Designing a minibinder for a TonB C-terminal domain

The surface this binder covers combines exposed strands, the side of a helix and nearby loops. It belongs to a TonB C-terminal domain-containing protein from Rhodothermales.

Target sequence: MRPVLLALLFVPIVAAQTPSDPPPQADVEDDFWCYHEVQPDLVGGLAALQAAVAYPEDARAEGVEGQVIVQFLVEPDGSITEASVLRSPDERLSAAALHAVRQMTFTPGEQRGRPVVVRFAVPVTFRL

Starting 64-residue minibinder: SRRYREVEIEIYRDGRARIIEGEYDDEEFEREAAEVIEIVREELRRERDYDYPYQIEFFLEVEA

The predicted pose of the binder on its target:
């Protein structure tokens, strides 16, 4: 009962005039509906990424810590391309985060039933 | 002591950040997230050829 009145009354672009239910708000300015409807999901969950990141031994011994922000693309087949670092306190931490990310696979994101490219940023904090 | 946090944040080409899922009542996380969002916004301003937003779905912590 909850969504019927709101969906019909507050969507003036409603009624693409199709006989079946139109795609939910495909023509609406809502950002959620305008980009992708299915989010990519990390195969193996966040635990898989966490297990793949190793604190570099020499950085740990030197007391080096901080946050690395890795960016990359998730391709329509779920593979990762164009991995790079946006921010890092140390090149060894960067290498560890990149190595781990490059081992991952995502389920693809989808827009209108088709896989799409999605751009990710993942903050990885190394803490002693 | 959390080892990761799952969120769902989209950052768009015009600089808007939309939090689709995640906790916002933790001041430490809010500050960390705001810093990361701003870094991603600056990258988006430099890269005008990309048509898709950034996704931030988790913050990961690696302990020694």
């Amino acid at each position: 009962m909850r969504p019927v009145l709101l969906a019909l009354l507050f969507v003036p672009i409603v009624a693409a005039q199709t006989p079946s239910d139109p795609p939910p708000q495909a023509d609406v300015e809502d950002d959620f509906w305008c980009y992708h409807e299915v989010q990519p999901d990390l195969v193996g969950g966040l635990a898989a990424l966490q297990a793949a990141v190793a604190y570099p031994e020499d950085a740990r011994a030197e007391g080096v810590e901080g946050q690395v922000i890795v960016q990359f693309l998730v391709e329509p087949d779920g593979s990762i391309t164009e991995a790079s670092v946006l921010r890092s306190p140390d090149e060894r931490l960067s290498a560890a985060a990149l190595h781990a990310v490059r081992q991952m696979t995502f389920t693809p994101g989808e827009q209108r039933g088709r896989p799409v490219v999605v751009r990710f940023a993942v903050p990885v904090t190394f803490r002693l | 002591s959390r080892r990761y946090r799952e969120v769902e944040i989209e950052i768009y080409r015009d600089g808007r950040a939309r939090i689709i899922e995640g906790e916002y009542d933790d001041e430490e996380f809010e500050r960390e997230a705001a810093e990361v969002i701003e870094i991603v916004r600056e990258e988006l301003r430099r890269e005008r050829d990309y048509d898709y937003p950034y996704q931030i779905e988790f913050f990961l912590e690696v302990e020694a």

All structures and binding effects here are computed, and only experiments could confirm them. Each mutant is made from the current lead and compared with it. Replaced residues belong to the binder, and the residues they touch belong to the target.

What happens with leucine 60 to phenylalanine and glutamate 61 to alanine? In the binder's last strand, Leu60 touches Leu49, Gln50 and Val124 and pairs its backbone with Pro123 and Thr125, while Glu61 forms a salt bridge with Arg127.

Prediction: Binding is about the same, so the lead stays. The binder adopts a different pose, with both new residues meeting Pro123, so this says little about their fit in the original arrangement.

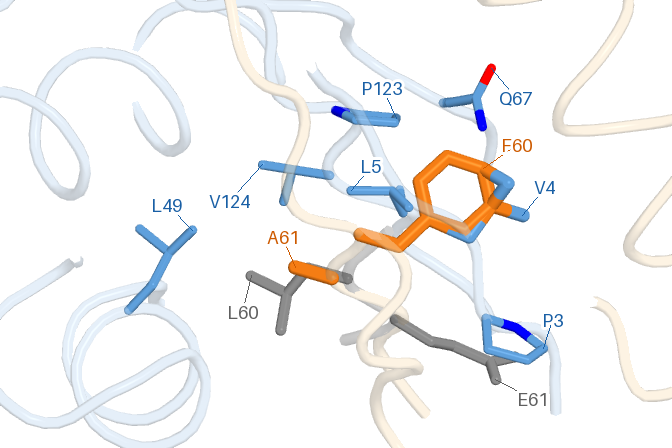
Leucine 60 to phenylalanine and glutamate 61 to alanine near target Leu49, Pro123 and Val124, with old side chains gray, new ones orange and target residues blue. Each close-up shows one of several predicted models, with close polar atoms joined by dashes; the text follows the consensus of the predictions, so the two can differ.

What about tyrosine 12 to arginine? This strand residue only grazes Asp31 and Phe32.

Prediction: Binding is stronger, and the mutant becomes the current lead. Arg12 makes no lasting contact, so contacts do not explain the gain, though a positive charge may suit this acidic loop.

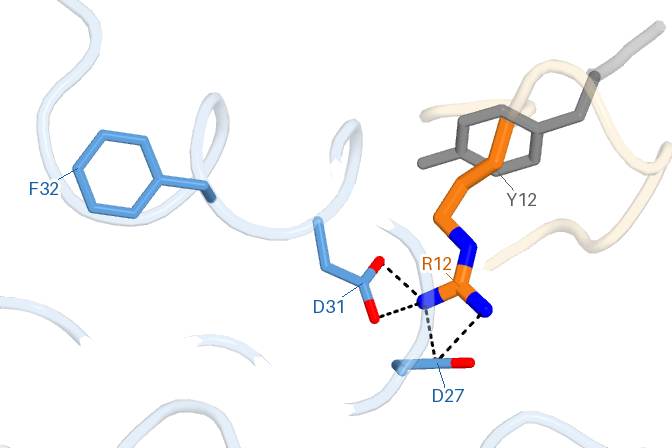
Tyrosine 12 to arginine near target Asp27, Asp31 and Phe32.

How does isoleucine 56 to glutamate fare? Ile56, in a strand, rests against Pro123.

Prediction: Binding is far weaker, and no reliable pose emerges. A charged group probably sits poorly against the nonpolar proline ring.

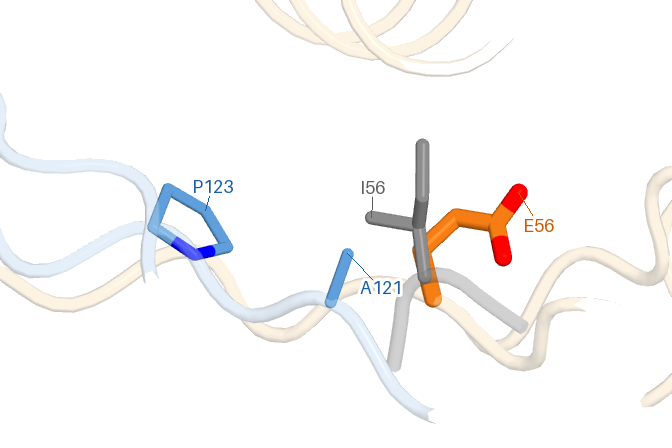
Isoleucine 56 to glutamate near target Ala121 and Pro123.

What does phenylalanine 58 to methionine do? From a loop, Phe58 reaches Leu42, Leu46, Leu49 and Val122.

Prediction: This mutant binds more weakly. Methionine keeps Leu42 and Leu46 but loses Leu49 and Val122, suggesting that a broad ring fills this hydrophobic patch better.

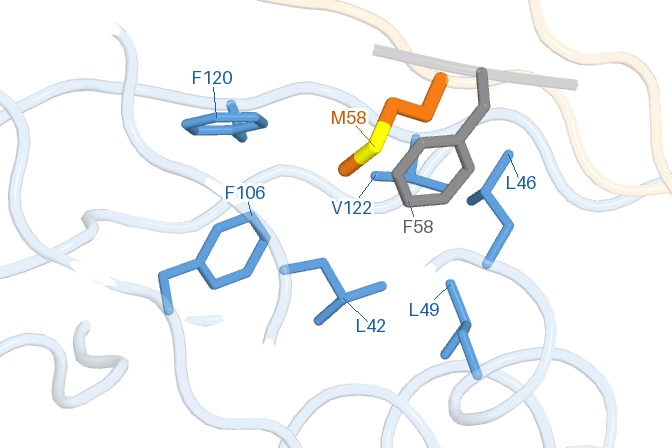
Phenylalanine 58 to methionine near target Leu42, Leu46, Leu49 and Val122.

What follows from proline 53 to leucine and glutamate 61 to aspartate? Loop residue Pro53 skims Val118 and Arg119, and Glu61 pairs with Arg127.

Prediction: Binding hardly changes, and neither replacement is kept. Leu53 makes a backbone hydrogen bond with Arg119, and Asp61 preserves the salt bridge, which evidently tolerates a shorter acid.

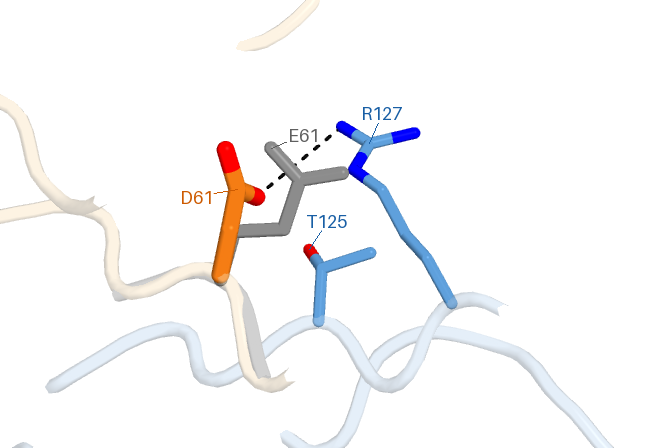
Glutamate 61 to aspartate near target Thr125 and Arg127.

How about isoleucine 39 to asparagine with valine 62 to methionine? Ile39, on the binder's helix, touches Ile69, Leu86 and Arg87, while strand residue Val62 meets Val53, Tyr55 and Phe126.

Prediction: The pair binds far more weakly, with no dependable pose. Added polarity at 39, crowding at 62, or both could be responsible.

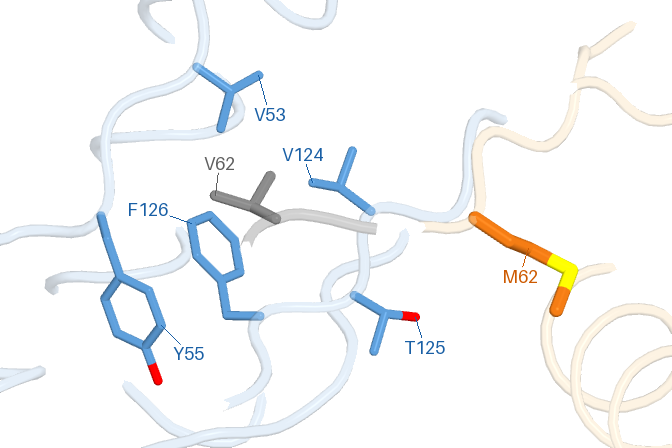
Valine 62 to methionine, overlaid on the earlier pose, near target Val53, Tyr55 and Phe126.

What comes of tyrosine 50 to valine and alanine 64 to glycine? Loop residue Tyr50 leans on Arg119. Terminal Ala64 touches Tyr55, Arg60 and Leu128, and its backbone bonds to Arg127.

Prediction: Binding is comparable, leaving the lead in place. The side-chain contacts disappear while the backbone bond survives, so these side chains seem to contribute little.

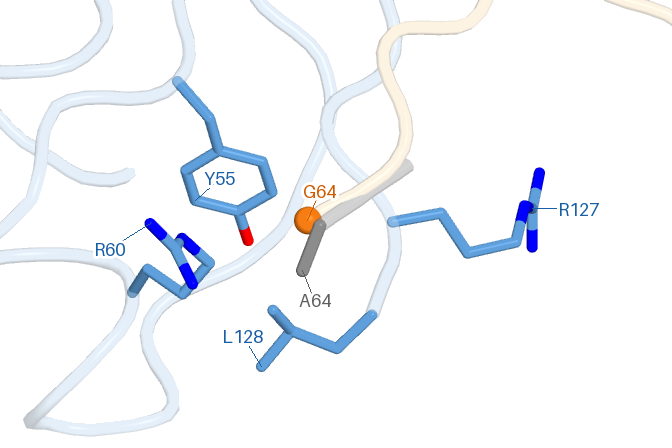
Alanine 64 to glycine near target Tyr55, Arg60, Arg127 and Leu128.

What about glutamate 6 to aspartate and glutamine 55 to glutamate? Loop residue Glu6 touches Leu46, while Gln55 lies against Phe120 and pairs its strand with Arg119 and Ala121.

Prediction: No clear difference results, and the lead stands. Those contacts persist and Glu55 also reaches Val118, plausibly because backbone pairing tolerates a similarly shaped side chain.

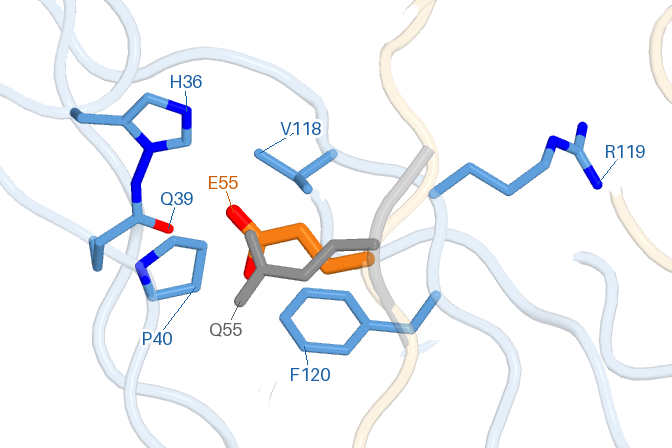
Glutamine 55 to glutamate near target Gln39, Val118 and Phe120.

How do isoleucine 56 to phenylalanine and phenylalanine 58 to glycine fare? The originals cover Pro123 and the patch around Leu46, respectively.

Prediction: Weaker binding results. The pose shifts, Phe56 meets Ala121 instead, and Gly58 scarcely reaches the patch. Losing the ring at 58 is a likely cause, though either replacement may contribute.

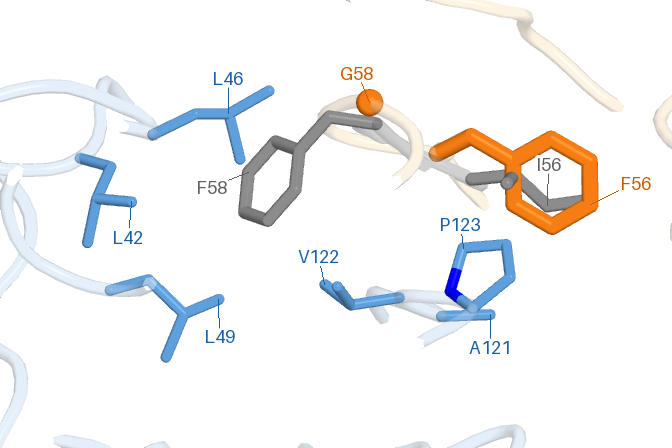
Isoleucine 56 to phenylalanine and phenylalanine 58 to glycine near target Leu46, Ala121 and Pro123.

What happens with arginine 13 to serine and glutamate 27 to aspartate? Neither the loop arginine nor the helix glutamate consistently touches the target.

Prediction: Binding stays level, and the pair is set aside. The new residues also make no regular contact, as suits positions outside the interface.

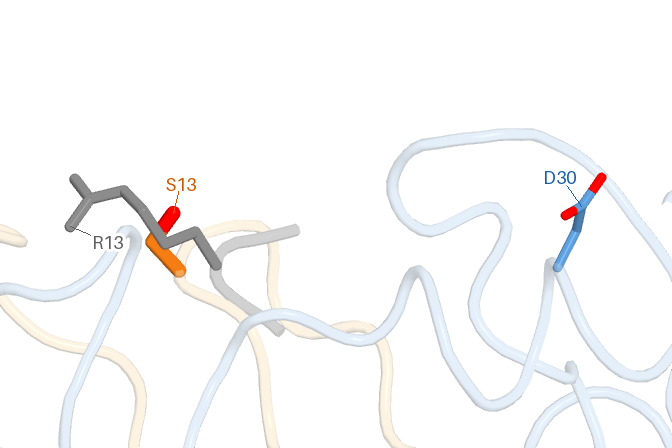
Arginine 13 to serine near target Asp30.

What do isoleucine 56 to serine and alanine 64 to aspartate do? Ile56 covers Pro123, and Ala64 sits by Tyr55, Arg60 and Leu128.

Prediction: Binding is much weaker. In a shifted pose, Ser56 only brushes Ala121 and Asp64 comes away. The result fits a need for nonpolar bulk at 56, but the aspartate may share the blame.

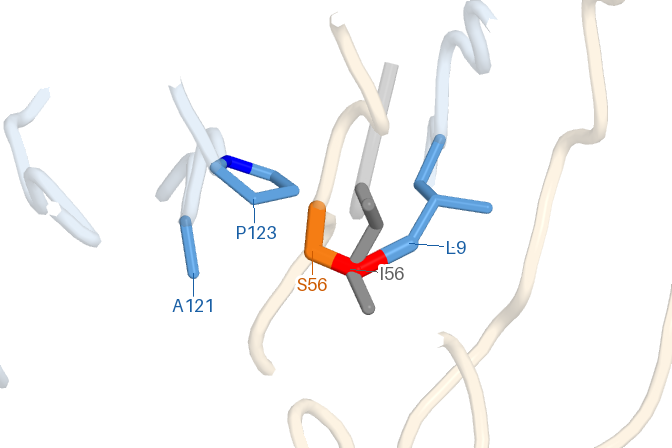
Isoleucine 56 to serine near target Ala121 and Pro123.

How about tyrosine 50 to methionine with leucine 60 to histidine? Tyr50 touches Arg119, and Leu60 nestles among Leu49, Gln50, Val53 and Val124.

Prediction: The mutant is a weaker binder. Met50 still touches Arg119, but the pose moves and His60 loses both side-chain contacts and backbone pairing. This points toward the polar histidine without isolating it.

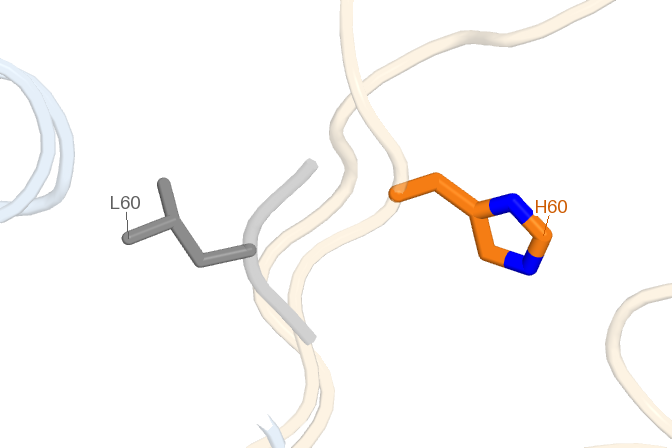
Leucine 60 to histidine, with the old binder overlaid on the new pose and no target residue near enough to draw.

What follows from alanine 17 to serine and leucine 60 to valine? Strand residue Ala17 has no regular target contact, while Leu60 lies between the target's helix and strand.

Prediction: Binding becomes far weaker, and the pose is uncertain. Valine may be too short to fill the space, although serine could also disturb the binder's fold.

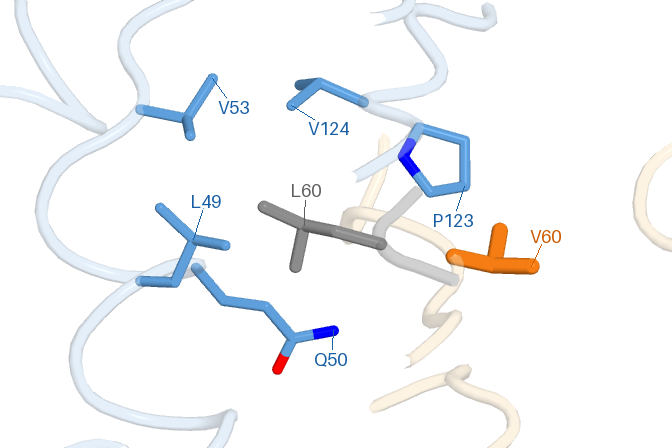
Leucine 60 to valine near target Leu49, Val53 and Val124.

What about glutamate 57 to arginine and phenylalanine 58 to arginine? Loop residue Glu57 touches Phe120 and lies near the like-charged Asp41, while Phe58 covers the hydrophobic patch.

Prediction: Together they make binding weaker. The pose shifts and Arg57 makes only glancing contact. Arg58 touches Leu46 and forms a salt bridge with Asp41, which probably cannot repay the lost nonpolar contact.

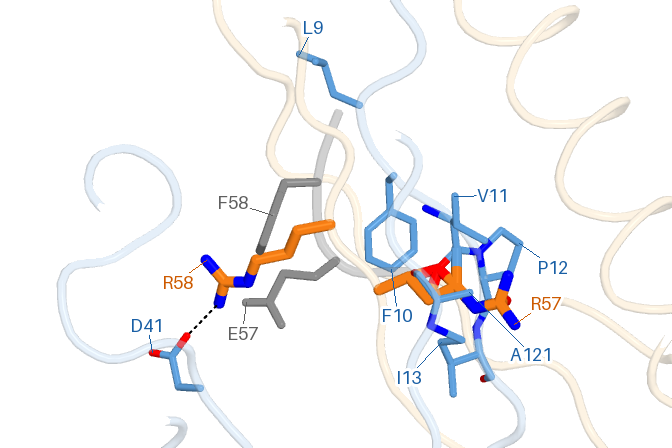
Glutamate 57 to arginine and phenylalanine 58 to arginine near target Asp41 and Ala121.

What does arginine 3 to methionine do? In the binder's first strand, Arg3 just brushes Gln50.

Prediction: Binding is essentially unchanged, as is the lead. Met3 settles against Gln50 in a shifted pose, a contact that seems too peripheral to matter.

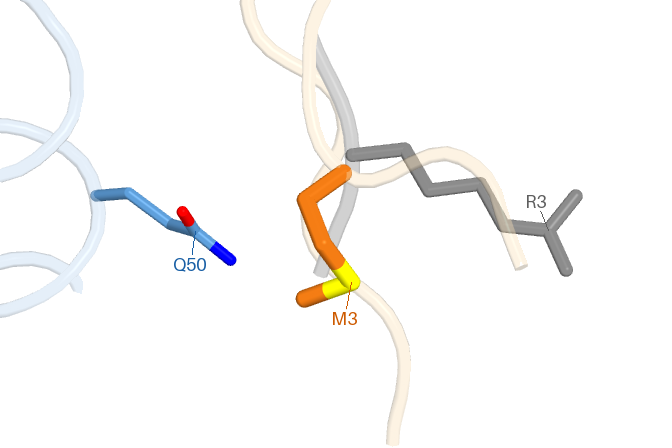
Arginine 3 to methionine near target Gln50.

How do arginine 2 to tyrosine and glutamate 30 to phenylalanine fare? Neither Arg2, in a loop, nor Glu30, on the helix, holds a target contact.

Prediction: Binding comes out weaker. Tyr2 reaches Gln50 and Phe30 finds no partner. The binder's Phe58 and Leu60 lose Leu49 and Val124, respectively, but the cause is unclear.

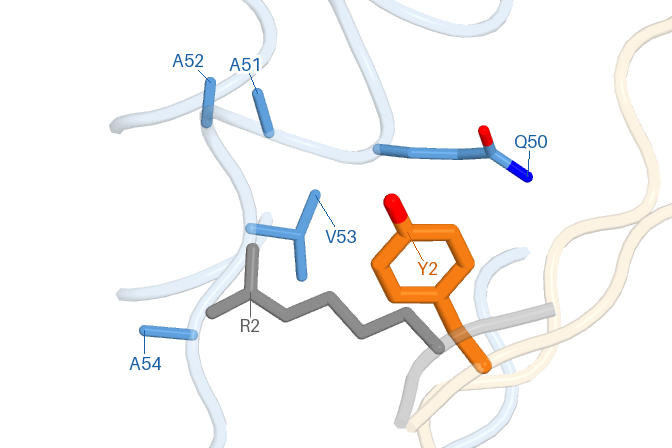
Arginine 2 to tyrosine near target Gln50 and Ala51.

What comes of glutamate 8 to arginine and glutamate 47 to leucine? In the current lead, neither strand residue Glu8 nor loop residue Glu47 keeps a target contact.

Prediction: Binding is stronger, and both enter the current lead. Arg8 touches Gln39, hydrogen-bonds to the Pro40 backbone and forms a salt bridge with Asp41. Leu47 lies against Arg119, probably along its nonpolar stem. Either could supply the gain.

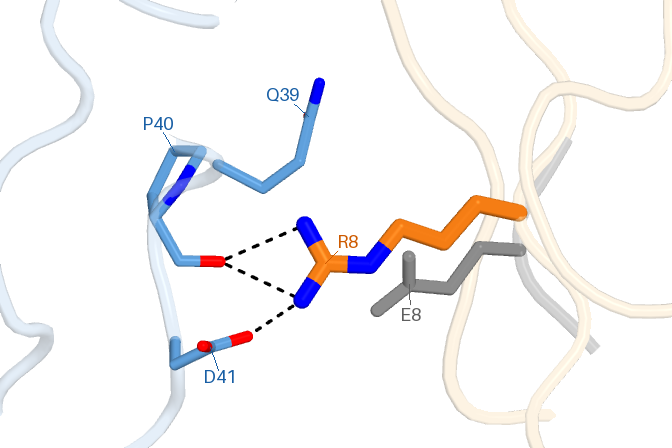
Glutamate 8 to arginine near target Gln39, Pro40 and Asp41.

What happens with tyrosine 52 to glutamate and glutamate 57 to leucine? Loop residue Tyr52 touches Leu73 and Val117 and hydrogen-bonds to Arg119. Glu57 touches Phe120 and bonds to the Ala121 backbone.

Prediction: Stronger binding makes this the current lead. Glu52 keeps its neighbors and forms a salt bridge with Arg119, Leu57 adds Phe106, and the binder's Arg12 now pairs with Asp31. Better matching of charge and of nonpolar surface may both help.

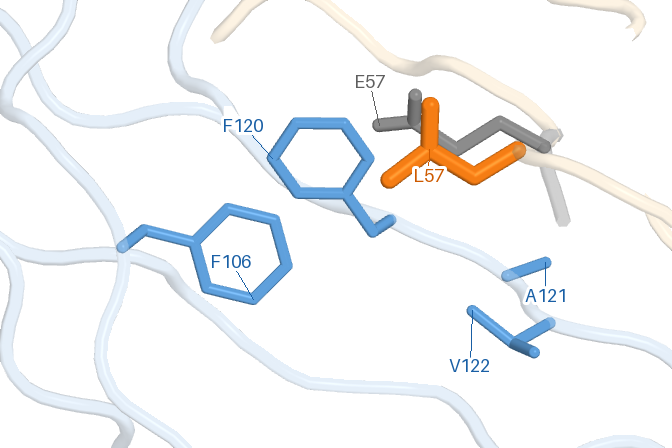
Glutamate 57 to leucine near target Phe106, Phe120 and Ala121.

How about arginine 8 to threonine with valine 36 to isoleucine? Arg8 engages Gln39, Pro40 and Asp41, while helix residue Val36 touches Ile69 and Pro123.

Prediction: Binding is weaker. Ile36 keeps the same partners, but Thr8 makes no lasting contact, and the binder's Glu52 loses its salt bridge with Arg119. The lost charge pairs are a plausible cause, though the replacements are not separated.

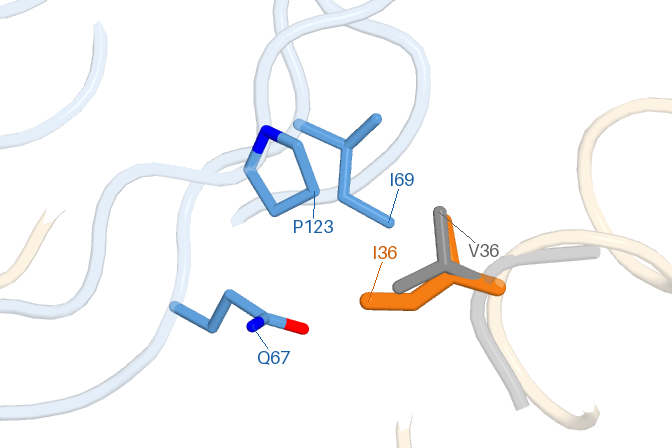
Valine 36 to isoleucine near target Gln67, Ile69 and Pro123.

The best design overall carries Arg8, Arg12, Leu47, Glu52 and Leu57, and its predicted binding is far stronger than the starting design's.

Final sequence: SRRYREVRIEIRRDGRARIIEGEYDDEEFEREAAEVIEIVREELRRLRDYDEPYQILFFLEVEA

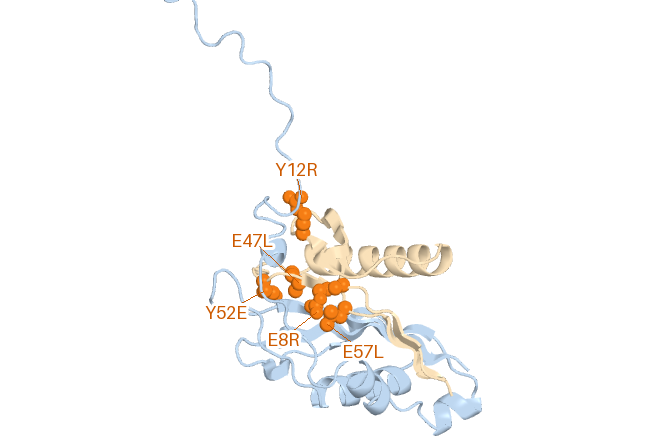
The whole final complex, with the target pale blue, the binder pale orange and side chains that differ from the start as orange spheres.

The predictions favor a binder that pairs its backbone with the target strand from Arg119 to Arg127 and covers the adjoining nonpolar surface. That means isoleucine at binder position 56 against Pro123, phenylalanine at 58 and leucine at 60 against the helix bearing Leu46 and Leu49, and leucine at 57 by Phe106 and Phe120. The binder's Val36, Ile39 and Val62 extend this cover, though none is tested alone.

Around the rim, they favor complementary charges: arginine at binder position 8 for the target's Asp41, arginine at 12 for Glu29 and Asp31, and glutamate at 52 for Arg119, which the binder's Leu47 also touches. Among these, only Arg12 is supported by a lone replacement. The changes to avoid are polar, charged or smaller side chains at 56, 58 and 60, even where they offer a new salt bridge.